User: The target is a DUF3316 domain-containing protein from Vibrionales, and the binder is a nanobody.

Target sequence: MKLLSMMTVIATTSLFSFQAMGSGVYHRAAVESKIFKGDVVASQSQAYESGKQIWMEINGKSSYELSKILPQASEKVDVRSFEIRNGSIKVKETMNSSGEINFVPMVKVDFKYNYRPSF

Starting nanobody: QVQLVESGGGLVQAGGSLRLSCGASGTTSNILSMGWYRQASGKQRELVASIFLYGGTIYADSVKGRFTISRDNAKNTVYLQMNSLKPEDTAVYYCKAKQPGPGGLESYWGQGTQVTVSS

Computed backbone of the complex, before any changes:
Amino acid sequence: MKLLSMMTVIATTSLFSFQAMGSGVYHRAAVESKIFKGDVVASQSQAYESGKQIWMEINGKSSYELSKILPQASEKVDVRSFEIRNGSIKVKETMNSSGEINFVPMVKVDFKYNYRPSF
Amino acid sequence: QVQLVESGGGLVQAGGSLRLSCGASGTTSNILSMGWYRQASGKQRELVASIFLYGGTIYADSVKGRFTISRDNAKNTVYLQMNSLKPEDTAVYYCKAKQPGPGGLESYWGQGTQVTVSS
């Protein structure tokens, strides 16, 4: 059995953290973030509306559903322990080949869960 | 894994109406967004309309007031009511769905349905 020290990771991509707390199958905790990119839209207001819709969908999922979409590590996760902490919306401007500015919603979702580290 | 099937395309005279349908199968999860893109011969594929699970909509400026998108969440089906059709609406119309997954928001496309508007 591998004992890993407590680790907390906050990232714009997929990182994880854990805490070793003696015994138990899912004895580590993770605090992570994940970015969901929406489709390119023609206006900033459309991008914020799209981002709000993306957030509401992710935030409304059950812990089991979240366990299938949020973690990027190959750890064994407690599918009942997922909890959304908060989120944010940023809008990225992009340029198409015609020189027009378009917009991409970027939704950052902060979440926590418990897991068992892989051996 | 998500499969999209479009129907309702065809030939119609300018000023007429068509209703497109797109059904999604191969998933039991709610689909975040469904929508319609179109590609006229020799042109880039462009967004026509999108609708989100919680009811938000996005329309291209060229179709506002003429096209209406709606969805039936129980059937995982999206509809596009196209009124006051113009020859420039002639294109292959593609259904698109987006669903959260391990890689972020994952997109799925239908095979397309031809809409031809004669002058």

Where do they meet?

Expert: The site combines a helical face of the target, including Q46, S50, Q53, I54 and E57, with strand residues K34 and F36 and loop residue D39. The nanobody's CDR1 and CDR2 lie against the helix, while CDR3 also reaches the strand and loop. Every structure and binding outcome here is computed, not measured. Numbering is sequential along each chain.

User: Would I58P with Y59R hurt how this binder sticks to the target?

Expert: Yes, it's predicted to hurt. In CDR2, I58 rests against target Q46 and S50, and Y59 makes a backbone hydrogen bond to Q46. Proline only grazes Q46, and arginine finds no lasting partner. The pose shifts, adding contacts with target Q53 but breaking the hydrogen bond from binder Y37 to target D39.

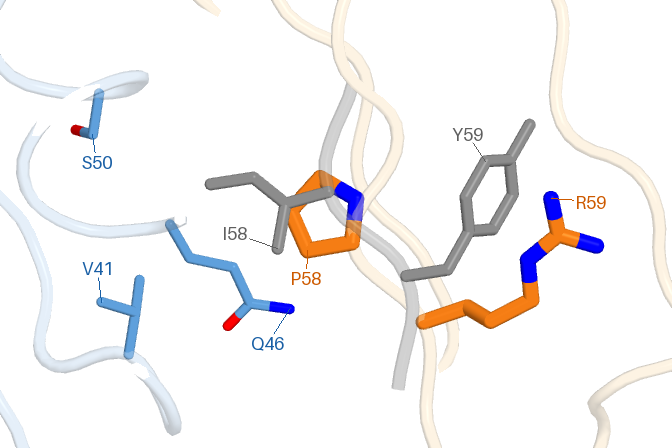
I58P and Y59R, with old side chains gray, new ones orange and target V41, Q46 and S50 blue. Only one of the repeated predictions is pictured each time, with dashes for its possible hydrogen bonds; only those that persist from model to model count as bonds in the text.

User: What happens to binding with F52R and P100G?

Expert: It likely drops sharply. Binder F52 covers target S50 and Q53, while P100 in CDR3 meets target I58, K61 and I69. The variant has no reliable pose, and lost packing at either position could be responsible.

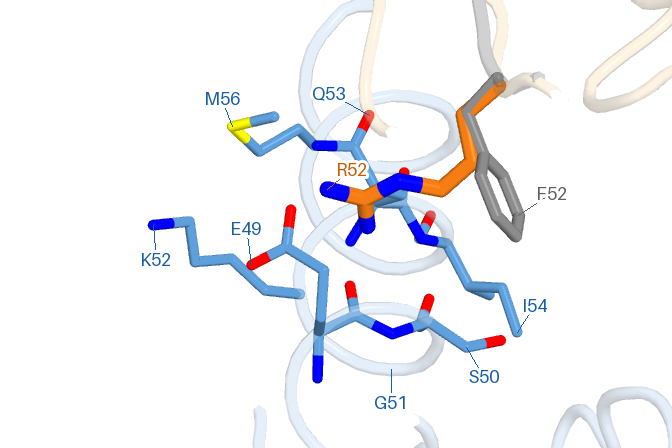
F52R laid onto the earlier design's pose, near target S50, Q53 and I54.

User: What verdict would you give L105Q?

Expert: Strongly unfavourable; predicted binding falls. L105 in CDR3 sits against target F36 and I54, and with glutamine the binder cannot be confidently placed. A polar amide probably suits that hydrophobic patch poorly.

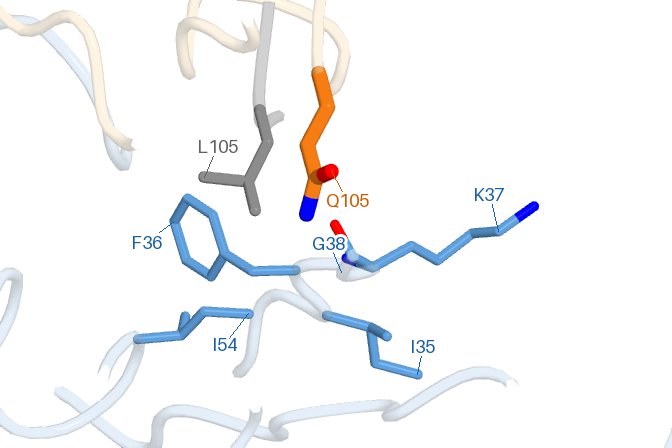
L105Q beside target F36 and I54.

User: After F52G, how well does this binder bind?

Expert: Probably far less well. Glycine removes the ring lying across target S50 and Q53, and no dependable pose remains. This single change suggests that the ring is a CDR2 anchor.

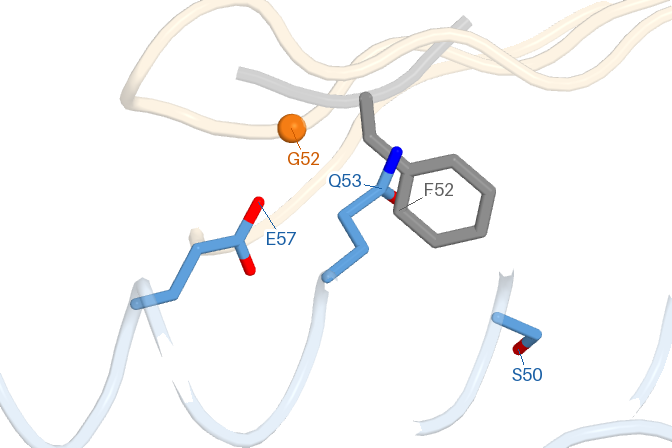
F52G with target S50, Q53 and E57.

User: Would G101E with L105I hurt binding?

Expert: Yes, it's predicted to hurt badly. Binder G101 makes a backbone hydrogen bond to target K34, and L105 meets target F36 and I54. Glutamate might disturb the loop, or isoleucine's earlier branch might fit poorly, but the new pose is too uncertain to tell.

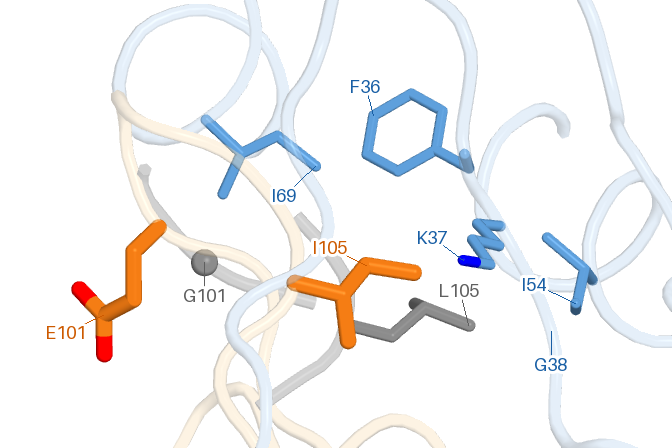
G101E and L105I near target F36, I54 and I69.

User: What happens in the F52I, G101L variant?

Expert: Binding likely goes far down, with no trustworthy pose. Isoleucine replaces the flat ring on target S50 and Q53, while leucine adds bulk where the binder's backbone meets target K34. Either could contribute.

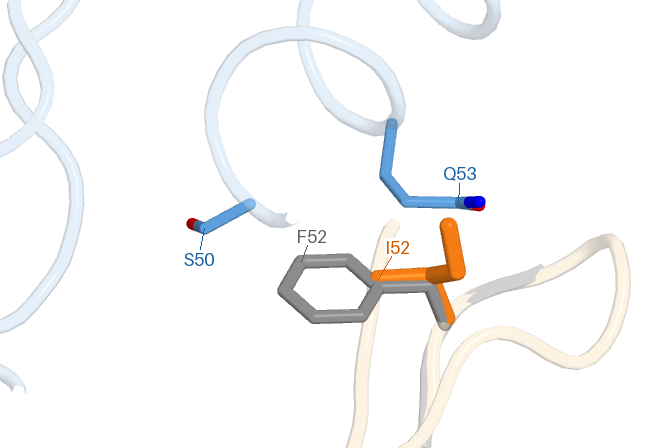
F52I laid onto the earlier design's pose, beside target S50 and Q53.

User: What is your verdict on G55A with L105F?

Expert: Very unfavourable; binding is expected to fall. Binder G55 only brushes target Q53, whereas L105 nestles against target F36 and I54. Alanine may strain the CDR2 turn, or phenylalanine may crowd the patch, though no convincing pose is available to check.

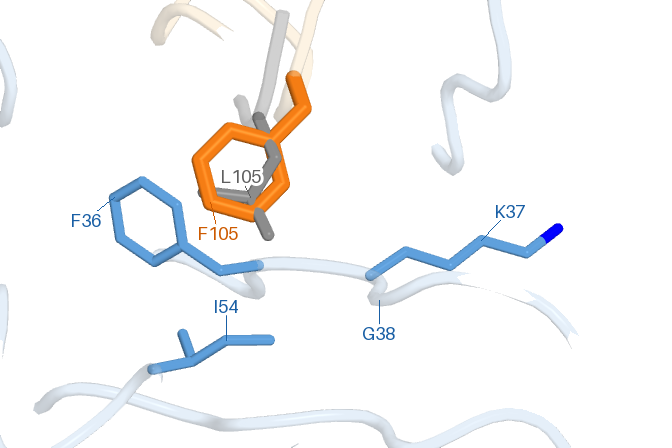
L105F near target F36 and I54.

User: After K98S and G104I, how well does it bind?

Expert: Probably much less well. In CDR3, serine cannot keep K98's salt bridge to target D39, and isoleucine replaces a flexible glycine skimming target K34 and F36. The pose becomes uncertain, and neither change can be blamed alone. The starting nanobody remains the best design so far.

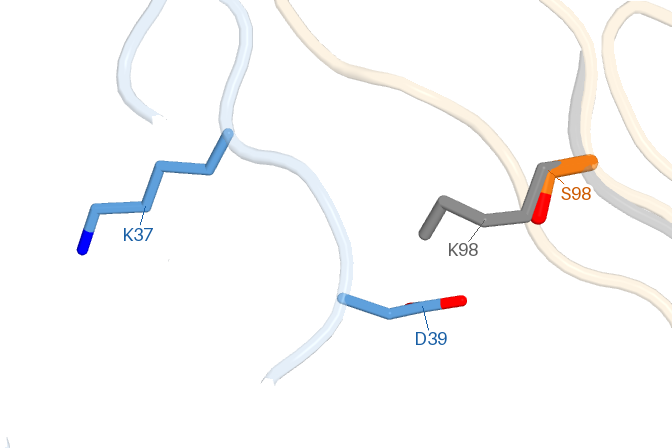
K98S laid onto the earlier design's pose, with target K37 and D39.

User: Would L32H with Y54F hurt binding?

Expert: No, it's predicted to help. In CDR1, histidine keeps leucine's contacts with target I54 and E57, adds Q53 and hydrogen-bonds to E57. In CDR2, phenylalanine lies on target M56 and E57 just as tyrosine does. The new hydrogen bond is a plausible source of the gain, though its effect is not isolated. Both changes carry forward.

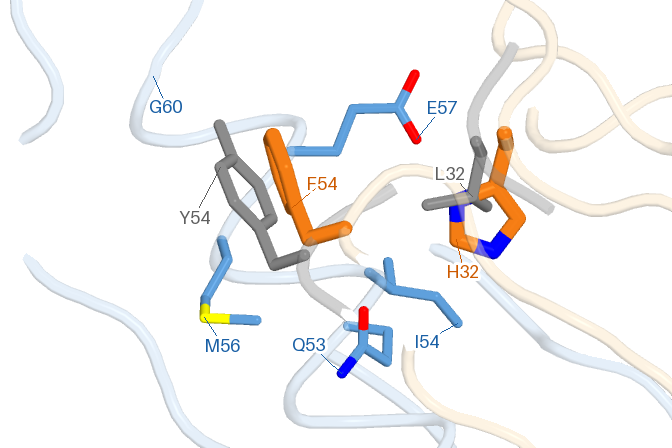
L32H and Y54F with target Q53, I54, M56 and E57.

User: What happens with P100L and G101S?

Expert: Binding likely goes up. Proline touches target E57, I58, K61 and I69; in a shifted pose, leucine trades the last two for F36. Binder position 101 stays at the fringe of target K34 and I69. Hydrophobic contact with F36 may explain the improvement, and both changes are kept.

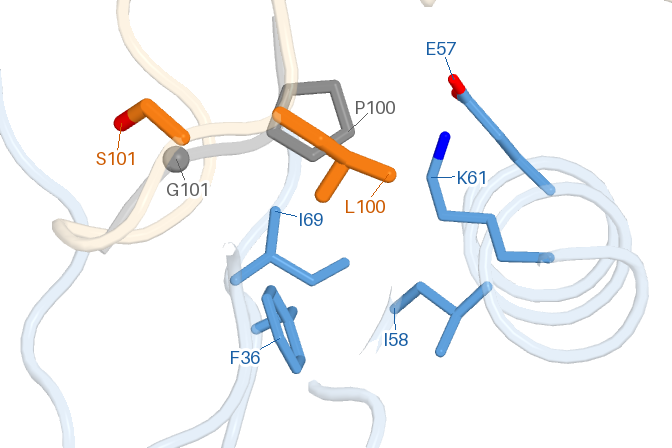
P100L and G101S near target F36, E57, I58 and I69.

User: What verdict would you give L100A with S101M?

Expert: Strongly unfavourable; modelled binding drops. Alanine touches target I69 but gives up leucine's hold on F36, E57 and I58. Methionine, like serine, hardly engages the target. The shorter side chain at 100 is the likelier cause, and packing gained elsewhere does not compensate.

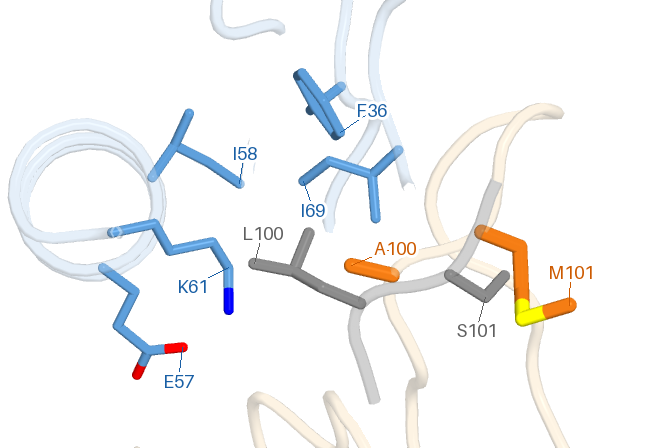
L100A and S101M with target F36, E57, I58 and I69.

User: After F52L, how well does it bind?

Expert: Probably far less well. Leucine still meets target S50 and Q53, and binder F54 even gains contact with Q53, so the contacts alone don't explain the loss. A broad, flat ring may fit this helix surface better than a branched chain.

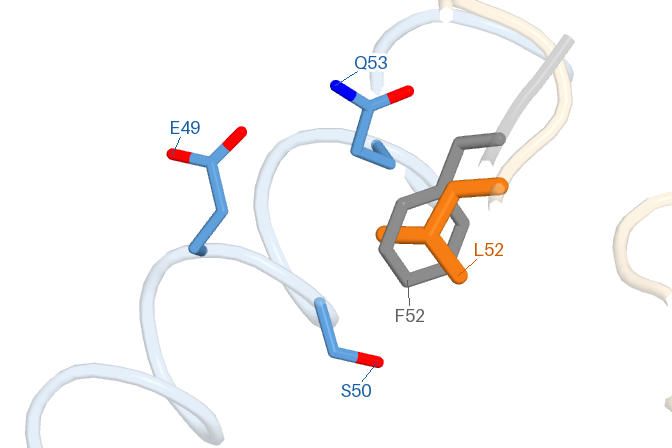
F52L beside target E49, S50 and Q53.

User: Would L100F hurt binding?

Expert: No, it likely has no real effect. Phenylalanine keeps target F36, E57 and I58 and also reaches I54, K61 and I69. Leucine apparently supplies the useful packing already, and it stays in the best design so far.

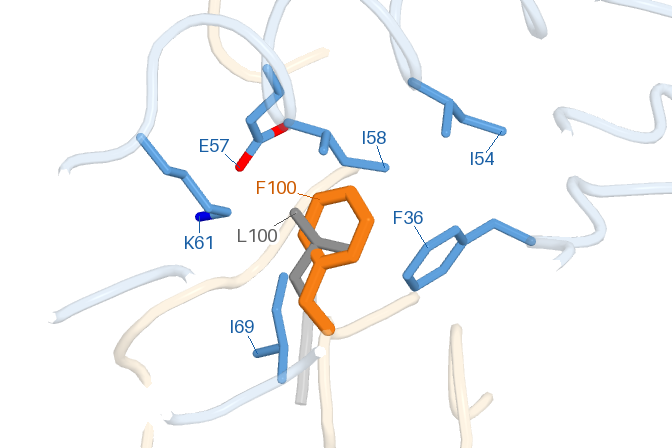
L100F among target F36, I54, E57, I58, K61 and I69.

User: What happens with K98E and S101G?

Expert: Binding likely stays put. Glutamate replaces the salt bridge to target D39 with a nearby like charge, while position 101 remains peripheral. Such repulsion would normally cost something, so the contacts don't account for this result. Binder K96 may be partner enough for D39. Neither change is kept.

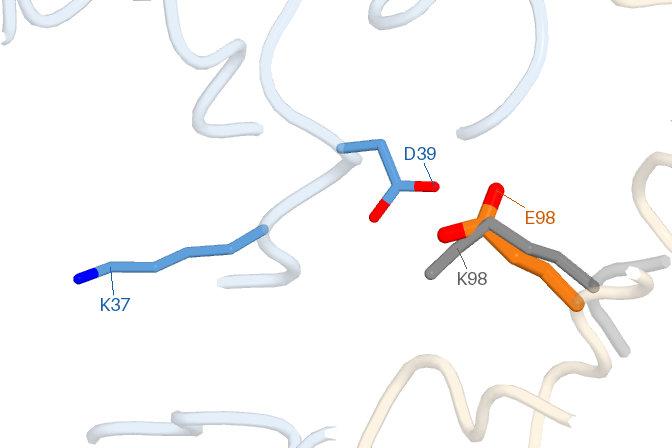
K98E near target K37 and D39.

User: What is your verdict on G56S?

Expert: Favourable; predicted binding rises. This CDR2 glycine scarcely reaches target E49 and Q53, whereas serine hydrogen-bonds to E49 and rests against Q53. A small hydroxyl group seems well matched to this polar edge of the helix. The change carries forward.

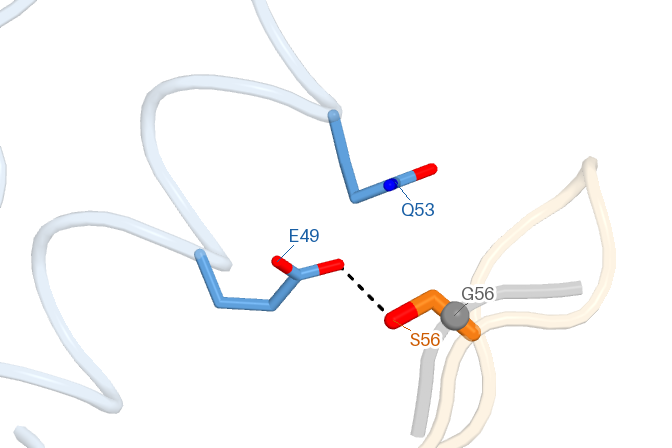
G56S beside target E49 and Q53.

User: After F52E and K96R, how well does it bind?

Expert: Probably much less well. Glutamate still contacts target S50 and Q53 and adds a hydrogen bond to S50, while arginine preserves the salt bridge to target D39. However, binder I58 and Y59 lose target Q46, and framework Q44 loses its hydrogen bond to target S97. Replacing the ring with a charge is the likelier cause, given the other changes at 52.

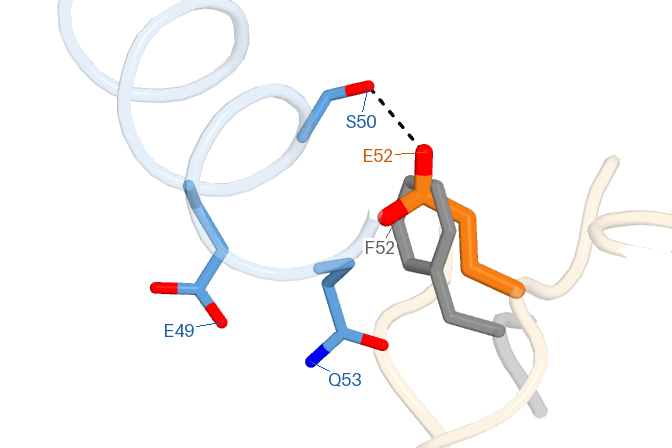
F52E with target E49, S50 and Q53.

User: Would L100V hurt binding?

Expert: Yes, it's predicted to hurt. Valine keeps target I58 and picks up I69, but loses F36 and E57. It is probably too short to span the patch, and a new hydrogen bond from binder N30 to target K61 does not make up the difference.

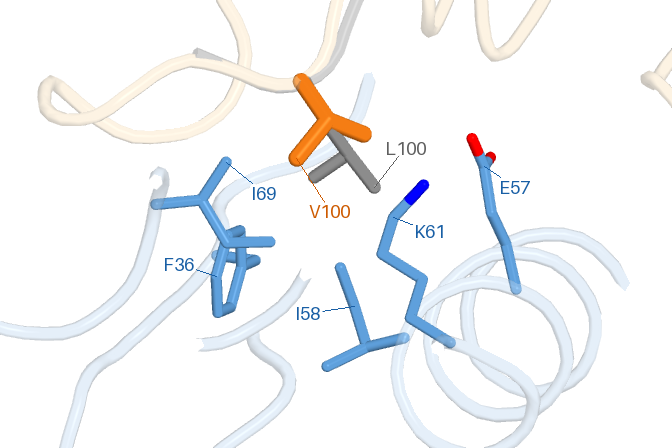
L100V near target F36, E57, I58 and I69.

User: Which design is best overall?

Expert: The one carrying L32H, Y54F, G56S, P100L and G101S. It is predicted to bind far better than the start, with a confidently modelled interface.

Final sequence: QVQLVESGGGLVQAGGSLRLSCGASGTTSNIHSMGWYRQASGKQRELVASIFLFGSTIYADSVKGRFTISRDNAKNTVYLQMNSLKPEDTAVYYCKAKQLSPGGLESYWGQGTQVTVSS

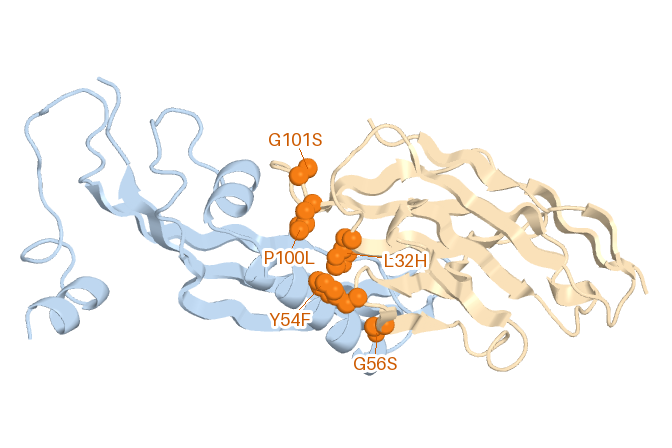
The final complex, with the target pale blue, the binder pale orange and side chains that differ from the start as orange spheres.

User: What does this target want from a binder?

Expert: The predictions favour three well-fitted hydrophobic anchors. Binder position 52 prefers phenylalanine against target S50 and Q53. Position 100 needs enough reach to meet target F36 as well as I58, which leucine and phenylalanine both provide. Position 105 does best with leucine beside target I54, although its hydrophobic alternatives appear only alongside other changes.

Around these, the predictions favour hydrogen-bond donors facing the helix's acidic residues: binder S56 for target E49 and, less certainly, H32 for target E57. The best design also keeps an aromatic ring at binder 54 on target M56, and binder I58 and Y59 against target Q46. The salt bridge from binder K98 looks dispensable.

The changes to avoid are removing the ring at 52, shortening the side chain at 100 and making 105 polar. Extra contacts alone do not guarantee better predicted binding.